# Designing a minibinder for a Paenibacillus phage ABA sandwich domain

This site asks one small protein to satisfy two kinds of chemistry. A loop carrying adjacent tryptophans offers broad aromatic surfaces, while a second loop is rich in glutamate and other polar groups. Between them lie strands with aliphatic, aromatic and amide side chains. A binder has to cover the greasy parts without stranding polar groups away from water.

The target is a phage ABA sandwich domain-containing protein from Paenibacillus: MIDMSVKDMTDQHLNRVIAELMGYRVVNLNPEWWRNKAYWVLNEPLEERQHIGKGTEDEAWCEAPDYCNDPAASLEVQAAVIELDRVAYVNNLYEACYEFKRVKYSVWDEINIAFLLNASPRQRAEAAYLTLSSQD

The starting design is a helical minibinder of 72 residues: SALRELLKEGLKNGKIPSRKLHKISMESGGKFLSELKEQLQKMSPEQRKQILKMVLQHFPEDAQEEIIEEVQ

Predicted complex (target, then binder):
């Protein structure tokens, strides 16, 4: 999927696309006792854990980690993405933290480092998405 | 039965694992509701209310209505 600007994504949309890239899937269940009517369950990528059944696919995706607003979730995806491609992640985080302009410094200093250390969950999620989506 | 053991686990722990419940629901086929009703009938009114609450929350609202209607 080509996205002209991750900054224009809603938190819900960004959370879903990150989860998809991390291997989360939503499965459709249609049990006989409910006359084969469907409901949707979020599956985690490496474990066979299923979440609470939801009446729509979008509701099931809301059970995925809230990378944009949960600091712990954002740090977990950051750790995973750093293991994948730390250079790309750090560059993407830098751009997310300096979104508006005036990049006066071409070298790393303590001011730039402090911005990265104080990145919001949303900024981490944006950088994680850009890093994950650029992989082959 | 797998359902009986799951419900006993639920009474003991105060929660029912979602993965096991959805799996049993799919595997029991058309008999899931009748088996659930049978197990609930073996419980005290208080245990029945507790277990039903734990089970219902794992399913969408429409399915909850079907479960309640069948097991009462």
């Amino acid at each position: 999927m080509i996205d002209m600007s991750v900054k224009d994504m809603t938190d819900q949309h960004l959370n879903r696309v990150i989860a998809e890239l991390m291997g989360y899937r939503v499965v459709n269940l249609n049990p006989e006792w409910w006359r084969n009517k469907a409901y949707w369950v979020l599956n985690e990528p490496l474990e066979e854990r299923q979440h609470i059944g939801k009446g729509t696919e979008d509701e099931a995706w809301c059970e995925a980690p809230d990378y944009c607003n949960d600091p712990a979730a954002s740090l977990e995806v950051q750790a995973a993405v750093i293991e994948l491609d730390r250079v790309a992640y750090v560059n993407n985080l830098y751009e997310a933290c300096y979104e508006f302009k005036r990049v006066k410094y071409s070298v790393w200093d303590e001011i730039n480092i402090a911005f990265l250390l104080n990145a919001s969950p949303r900024q981490r999620a944006e950088a994680a998405y850009l890093t994950l989506s650029s992989q082959d | 039965s797998a359902l009986r053991e799951l419900l006993k686990e639920g009474l003991k722990n105060g929660k029912i694992p979602s993965r096991k419940l959805h799996k049993i629901s799919m595997e029991s086929g058309g008999k899931f509701l009748s088996e659930l009703k049978e197990q609930l009938q073996k419980m005290s009114p208080e245990q029945r209310k507790q277990i039903l609450k734990m089970v219902l929350q794992h399913f969408p609202e429409d399915a909850q209505e079907e479960i309640i209607e069948e097991v009462q």

All structures and outcomes here are model predictions, and none is an experimental measurement. Each step makes one or more replacements in the binder and is compared with the baseline, the best design up to that point.

## The strands and neighboring loops

Step 1 tries His22Gln, a probable improvement in binding. In helix 2, His22 lies against the target's Leu29, Tyr39 and Val41 and hydrogen-bonds to Tyr39. Gln22 keeps Leu29 and bonds to Asn43 instead, a pairing that may suit its flexible amide. Binder Ser18 trades the backbone of target His51 for a bond to Glu47, while binder Gly30 and Ala63 lose contact with Glu32 and Trp33, respectively. The gain may therefore reflect a broader resettling. Gln22 joins the baseline.

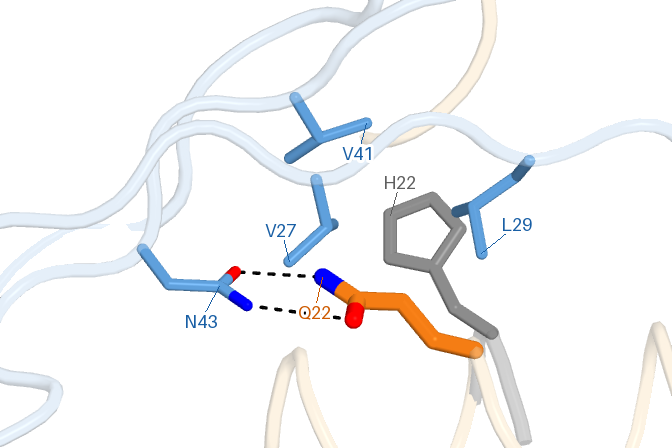
His22Gln near target Val27, Leu29, Val41 and Asn43, with the old binder laid onto the new pose (old side chain gray, new one orange, target residues blue). Here and below, any dashes link polar atoms that lie close in one sampled model; the discussion ignores those that don't recur across predictions.

Step 2 makes Pro60Lys, and the variant is predicted to associate far less readily than the baseline. Pro60, in the loop before helix 5, nestles against the target's Trp34, Tyr39 and Gly53. With lysine, no reliable binding arrangement emerges. Proline probably both stiffens the loop and presents a compact ring to the aromatics, jobs that a long, charged chain does poorly.

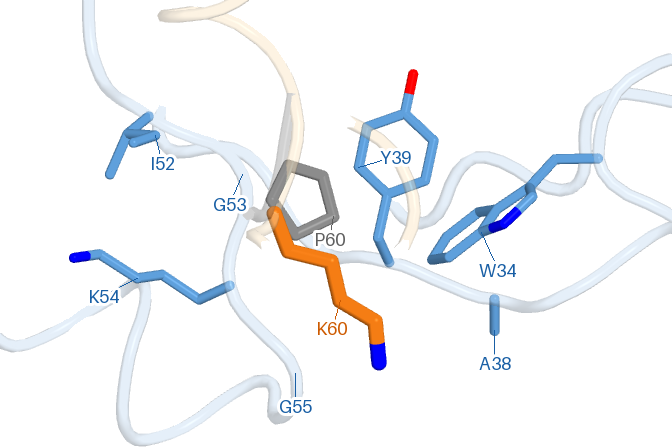
Pro60Lys with target Trp34, Tyr39 and Gly53.

With Arg19Met/Ile67Tyr in place in step 3, predicted binding is much weaker. Arg19 in helix 2 touches the target's Asn43, bonds to the Glu44 backbone and forms a salt bridge with Glu47. Ile67 in helix 5 rests on target Trp33. The variant cannot be placed with confidence. Methionine gives up the polar bonds and tyrosine may crowd the tryptophan, but their effects cannot be separated.

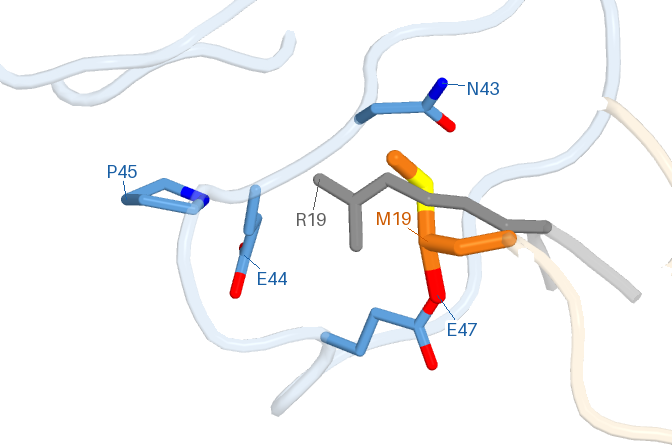
Arg19Met with target Asn43, Glu44 and Glu47.

## The loop from Glu44 to Gly53

In step 4, the Arg19Gln/Gln57Tyr variant is a stronger predicted binder than the baseline. Gln19 retains the contacts with target Asn43 and Glu44, and holds Glu47 through side-chain and backbone hydrogen bonds in place of the salt bridge. In helix 4, Gln57 only grazes the target, whereas Tyr57 spreads against Gln50, His51 and Ile52, plausibly because a flat ring covers more of that loop. This step alone cannot divide the credit. Both replacements enter the baseline.

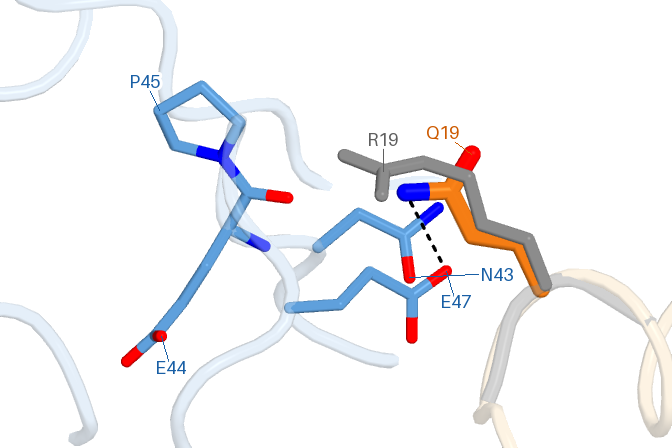
Arg19Gln beside target Asn43, Glu44, Pro45 and Glu47.

Step 5 tries Gln64Asp, probably a severe impairment. Gln64 in helix 5 merely brushes the target's Ile52, yet the variant has no dependable pose. So faint a contact does not explain the result. Aspartate is a poor helix former and may disturb the binder itself.

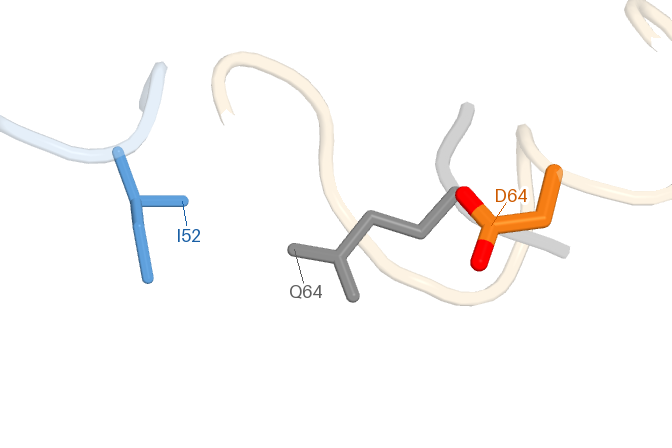
Gln64Asp and target Ile52.

Step 6 makes His58Ile, which is expected to associate less readily than the baseline. At the end of helix 4, His58 lies against the target's Tyr39 and Val41, hydrogen-bonds to Tyr39, and pairs its backbone with that of Gly53. Ile58 preserves the backbone bond but leaves the strand residues for Gln50, and binder Tyr57 loses target Ile52. The position seems to favor a ring that can both pack and hydrogen-bond.

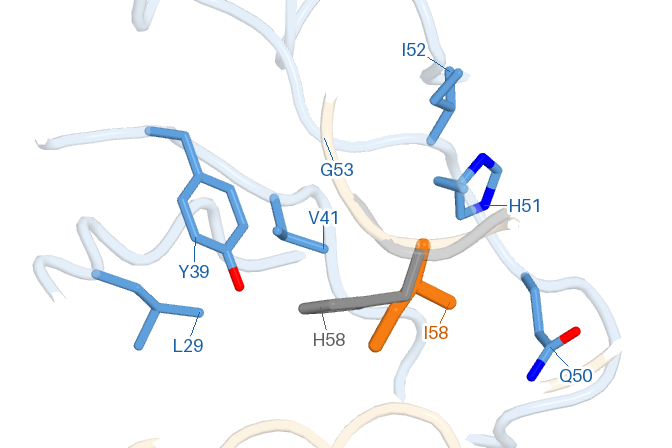
His58Ile among target Tyr39, Val41, Gln50 and Gly53.

With Phe32Val/Tyr57Ile in place in step 7, modelled binding is far weaker. Phe32 in helix 3 contacts the target's Trp33, and Tyr57 covers Gln50 through Ile52. Both rings give way to smaller, branched side chains, and the pose becomes uncertain. Lost aromatic surface is a reasonable explanation, though either replacement could be responsible.

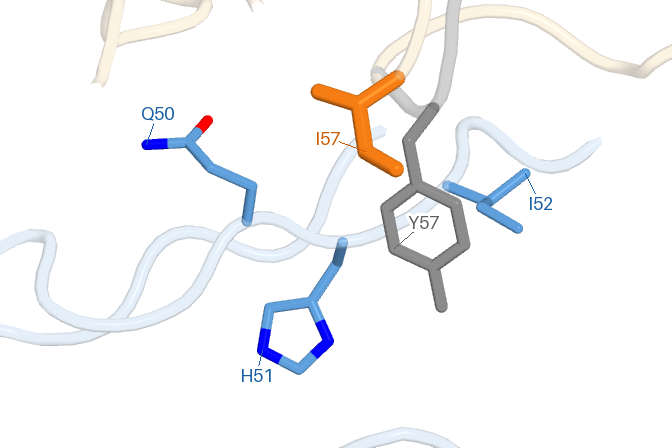
Tyr57Ile with target Gln50, His51 and Ile52.

## The center of the site and its polar rim

In step 8, the Gln22Met/Phe59Leu variant is a much weaker predicted binder than the baseline. Methionine cannot reproduce the Gln22 bond to target Asn43. Leucine removes the ring with which Phe59, in the loop after helix 4, spans the target's Trp33 and Tyr39. No trustworthy complex is predicted, so neither change can be singled out.

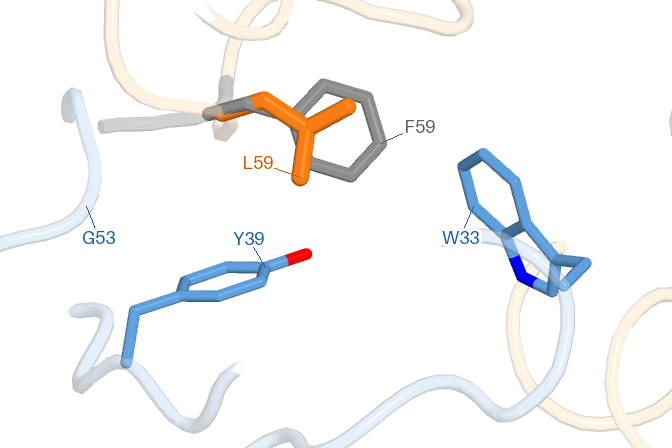
Phe59Leu with target Trp33, Tyr39 and Gly53.

Step 9 tries Lys15Glu/Gln64Lys, probably a major impairment. Lys15, in a binder loop, skims the target's Glu47 and Glu48, while Glu15 skims Gln50. Lys64 has no lasting target contact. Binder Ser18 and Gln19 lose their hydrogen bonds to Glu47, and Ser18, Tyr57 and His58 make new contacts with Gln50. Repulsion between Glu15 and the acidic loop could drive this shift, but position 64 has already proved sensitive and may contribute.

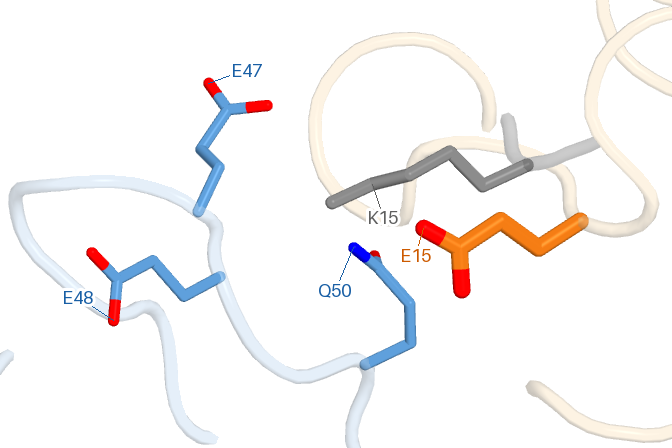
Lys15Glu near target Glu47, Glu48 and Gln50.

Step 10 makes His58Arg/Ala63Leu, predicted to associate far less readily than the baseline. Arginine displaces the ring that meets target Tyr39 and Val41, and leucine adds bulk where Ala63 in helix 5 touches target Trp34. The variant finds no convincing pose. This fits a preference for histidine at 58, although crowding at 63 could also account for it.

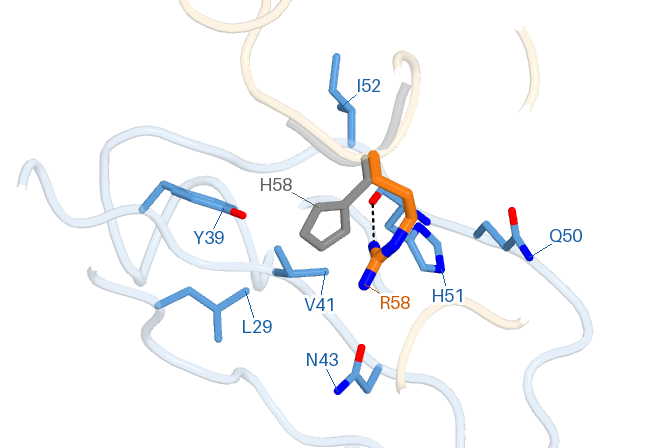
His58Arg with target Leu29, Tyr39, Val41 and Gln50.

## Around Trp33 and Trp34

With Met54Gln/Phe59Leu in place in step 11, binding is computed to be much weaker. Position 54 in helix 4 makes only glancing contact with target Gln50 before and after, and Leu59 still reaches Trp33 and Tyr39. The contacts thus leave the loss unexplained. Both Leu59 variants fare badly, which casts suspicion on losing the ring, but neither isolates it.

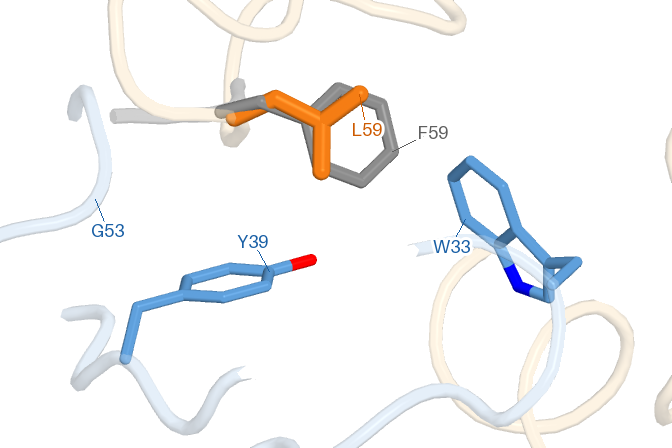
Phe59Leu alongside target Trp33, Tyr39 and Gly53.

In step 12, the Ser25Asp variant is a far weaker predicted binder than the baseline. Ser25 in helix 2 hydrogen-bonds to the target's Trp33, and so does Asp25. Further along the helix, however, Ser18 and Gln19 lose their bonds to target Glu47. A carboxylate may be costly to shield from water here, or may nudge the helix out of position.

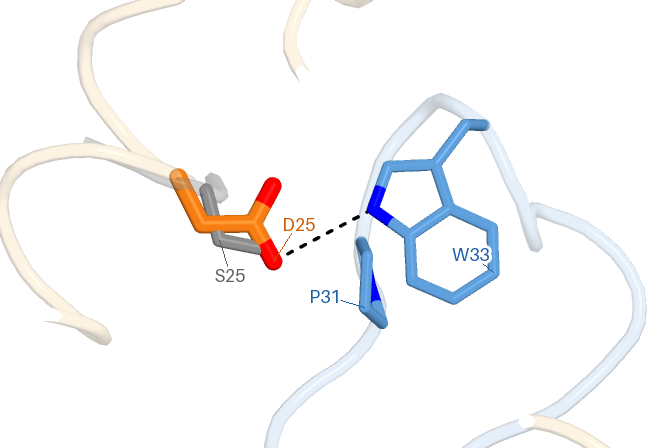
Ser25Asp with target Pro31 and Trp33.

Step 13 tries Leu33Ile/Asp62Met, probably a large impairment. Binder position 33 in helix 3 stays against target Trp33, and position 62 in helix 5 stays against Trp34. Binder His58, though, abandons Tyr39 and Val41 for Gln50. The shift resembles that of step 6 and may underlie the loss, but which replacement causes it is unclear.

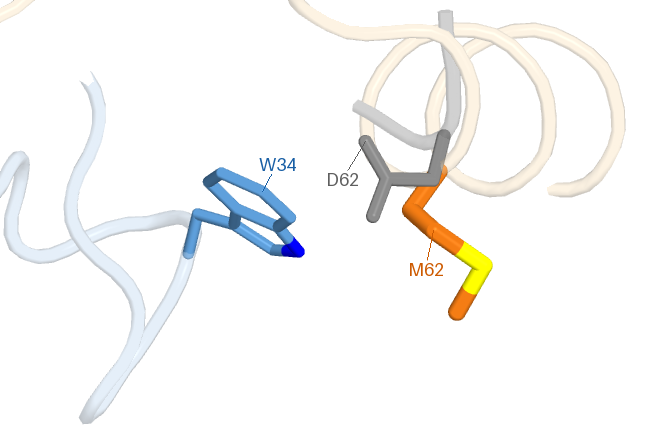
Asp62Met against target Trp34.

Step 14 makes Ile67Leu, which is expected to associate about as readily as the baseline. Both residues lean on the target's Trp33, and their similar size and hydrophobicity presumably make them interchangeable here. The baseline keeps Ile67.

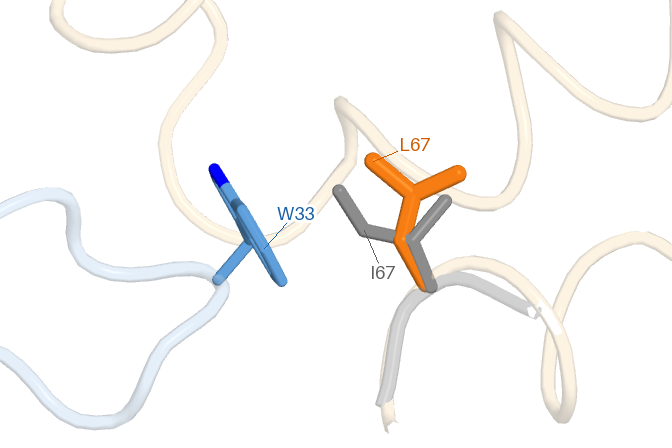
Ile67Leu against target Trp33.

## The flanks of the site

With Gln19Arg in place in step 15, predicted binding is about the same as for the baseline. Arg19 maintains the contacts with target Asn43 and the Glu44 backbone but lacks those that Gln19 makes with Glu47, which therefore appear dispensable. Because this reverses half of step 4 at no clear cost, Tyr57 probably supplied most of that gain. Gln19 stays.

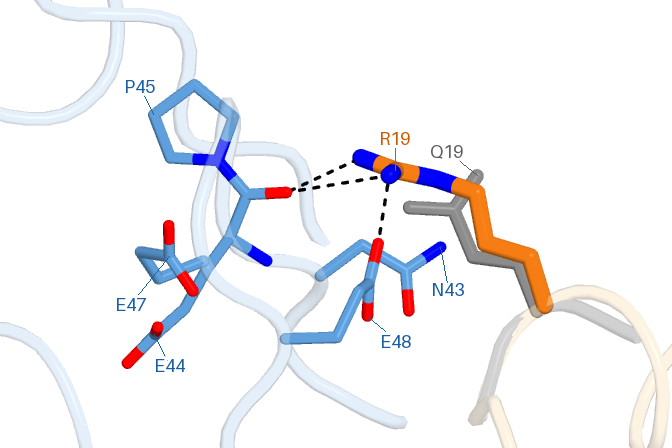
Gln19Arg beside target Asn43, Glu44 and Glu47.

In step 16, the Ser18Asn/Pro60Tyr variant is a much weaker predicted binder than the baseline. Ser18 in helix 2 has a backbone bond to target Glu47, and Pro60 fits against Trp34, Tyr39 and Gly53. The variant's placement is unreliable. Losing proline is a plausible cause given step 2, though Asn18 may share the blame.

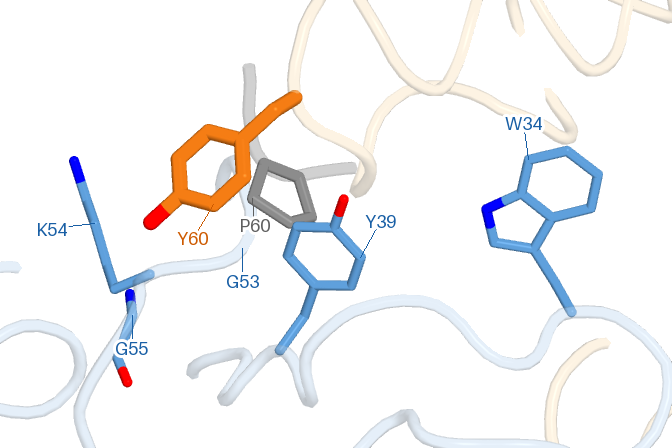
Pro60Tyr with target Trp34, Tyr39 and Gly53.

## What the target favors

The best design carries Arg19Gln/His22Gln/Gln57Tyr. It is predicted to bind far better than the starting design, through a confidently modelled interface.

Its sequence is: SALRELLKEGLKNGKIPSQKLQKISMESGGKFLSELKEQLQKMSPEQRKQILKMVLYHFPEDAQEEIIEEVQ

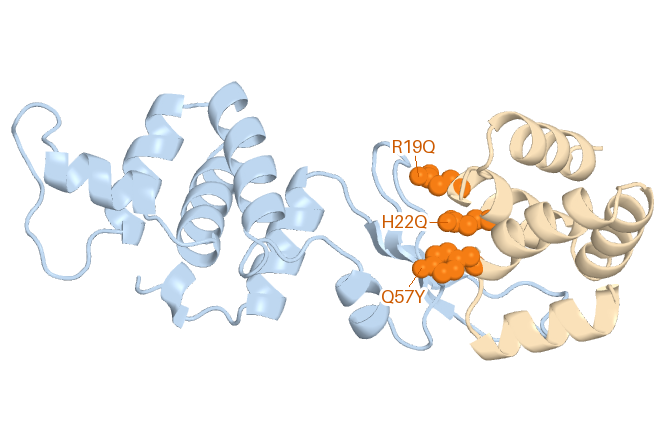
The final complex, with the target pale blue, the binder pale orange and the side chains that differ from the start as orange spheres.

The predictions favor hydrophobic cover for the target's aromatics. Binder Phe32, Leu33, Phe59 and either isoleucine or leucine at 67 surround Trp33, with the small, neutral Ser25 supplying a hydrogen bond. Pro60 fits against Trp34 and Tyr39, supported at Trp34 by Asp62, Ala63 and Glu66. Binder Met26 covers the target's Leu29 through Pro31.

Across the strands and polar loop, they favor Gln22 facing the target's Asn43, His58 against Tyr39 and Val41, and Tyr57 over Gln50 through Ile52. Binder position 19 accepts glutamine or arginine, both long hydrogen-bond donors that reach the target's Glu44 backbone.

The clearest things to avoid are lysine at 60, aspartate at 25 or 64, and isoleucine at 58. Paired replacements also argue, less conclusively, against shrinking the aromatic side chains at 32, 57 and 59, adding bulk at 63 or 67, and placing glutamate at 15 beside the target's acidic loop.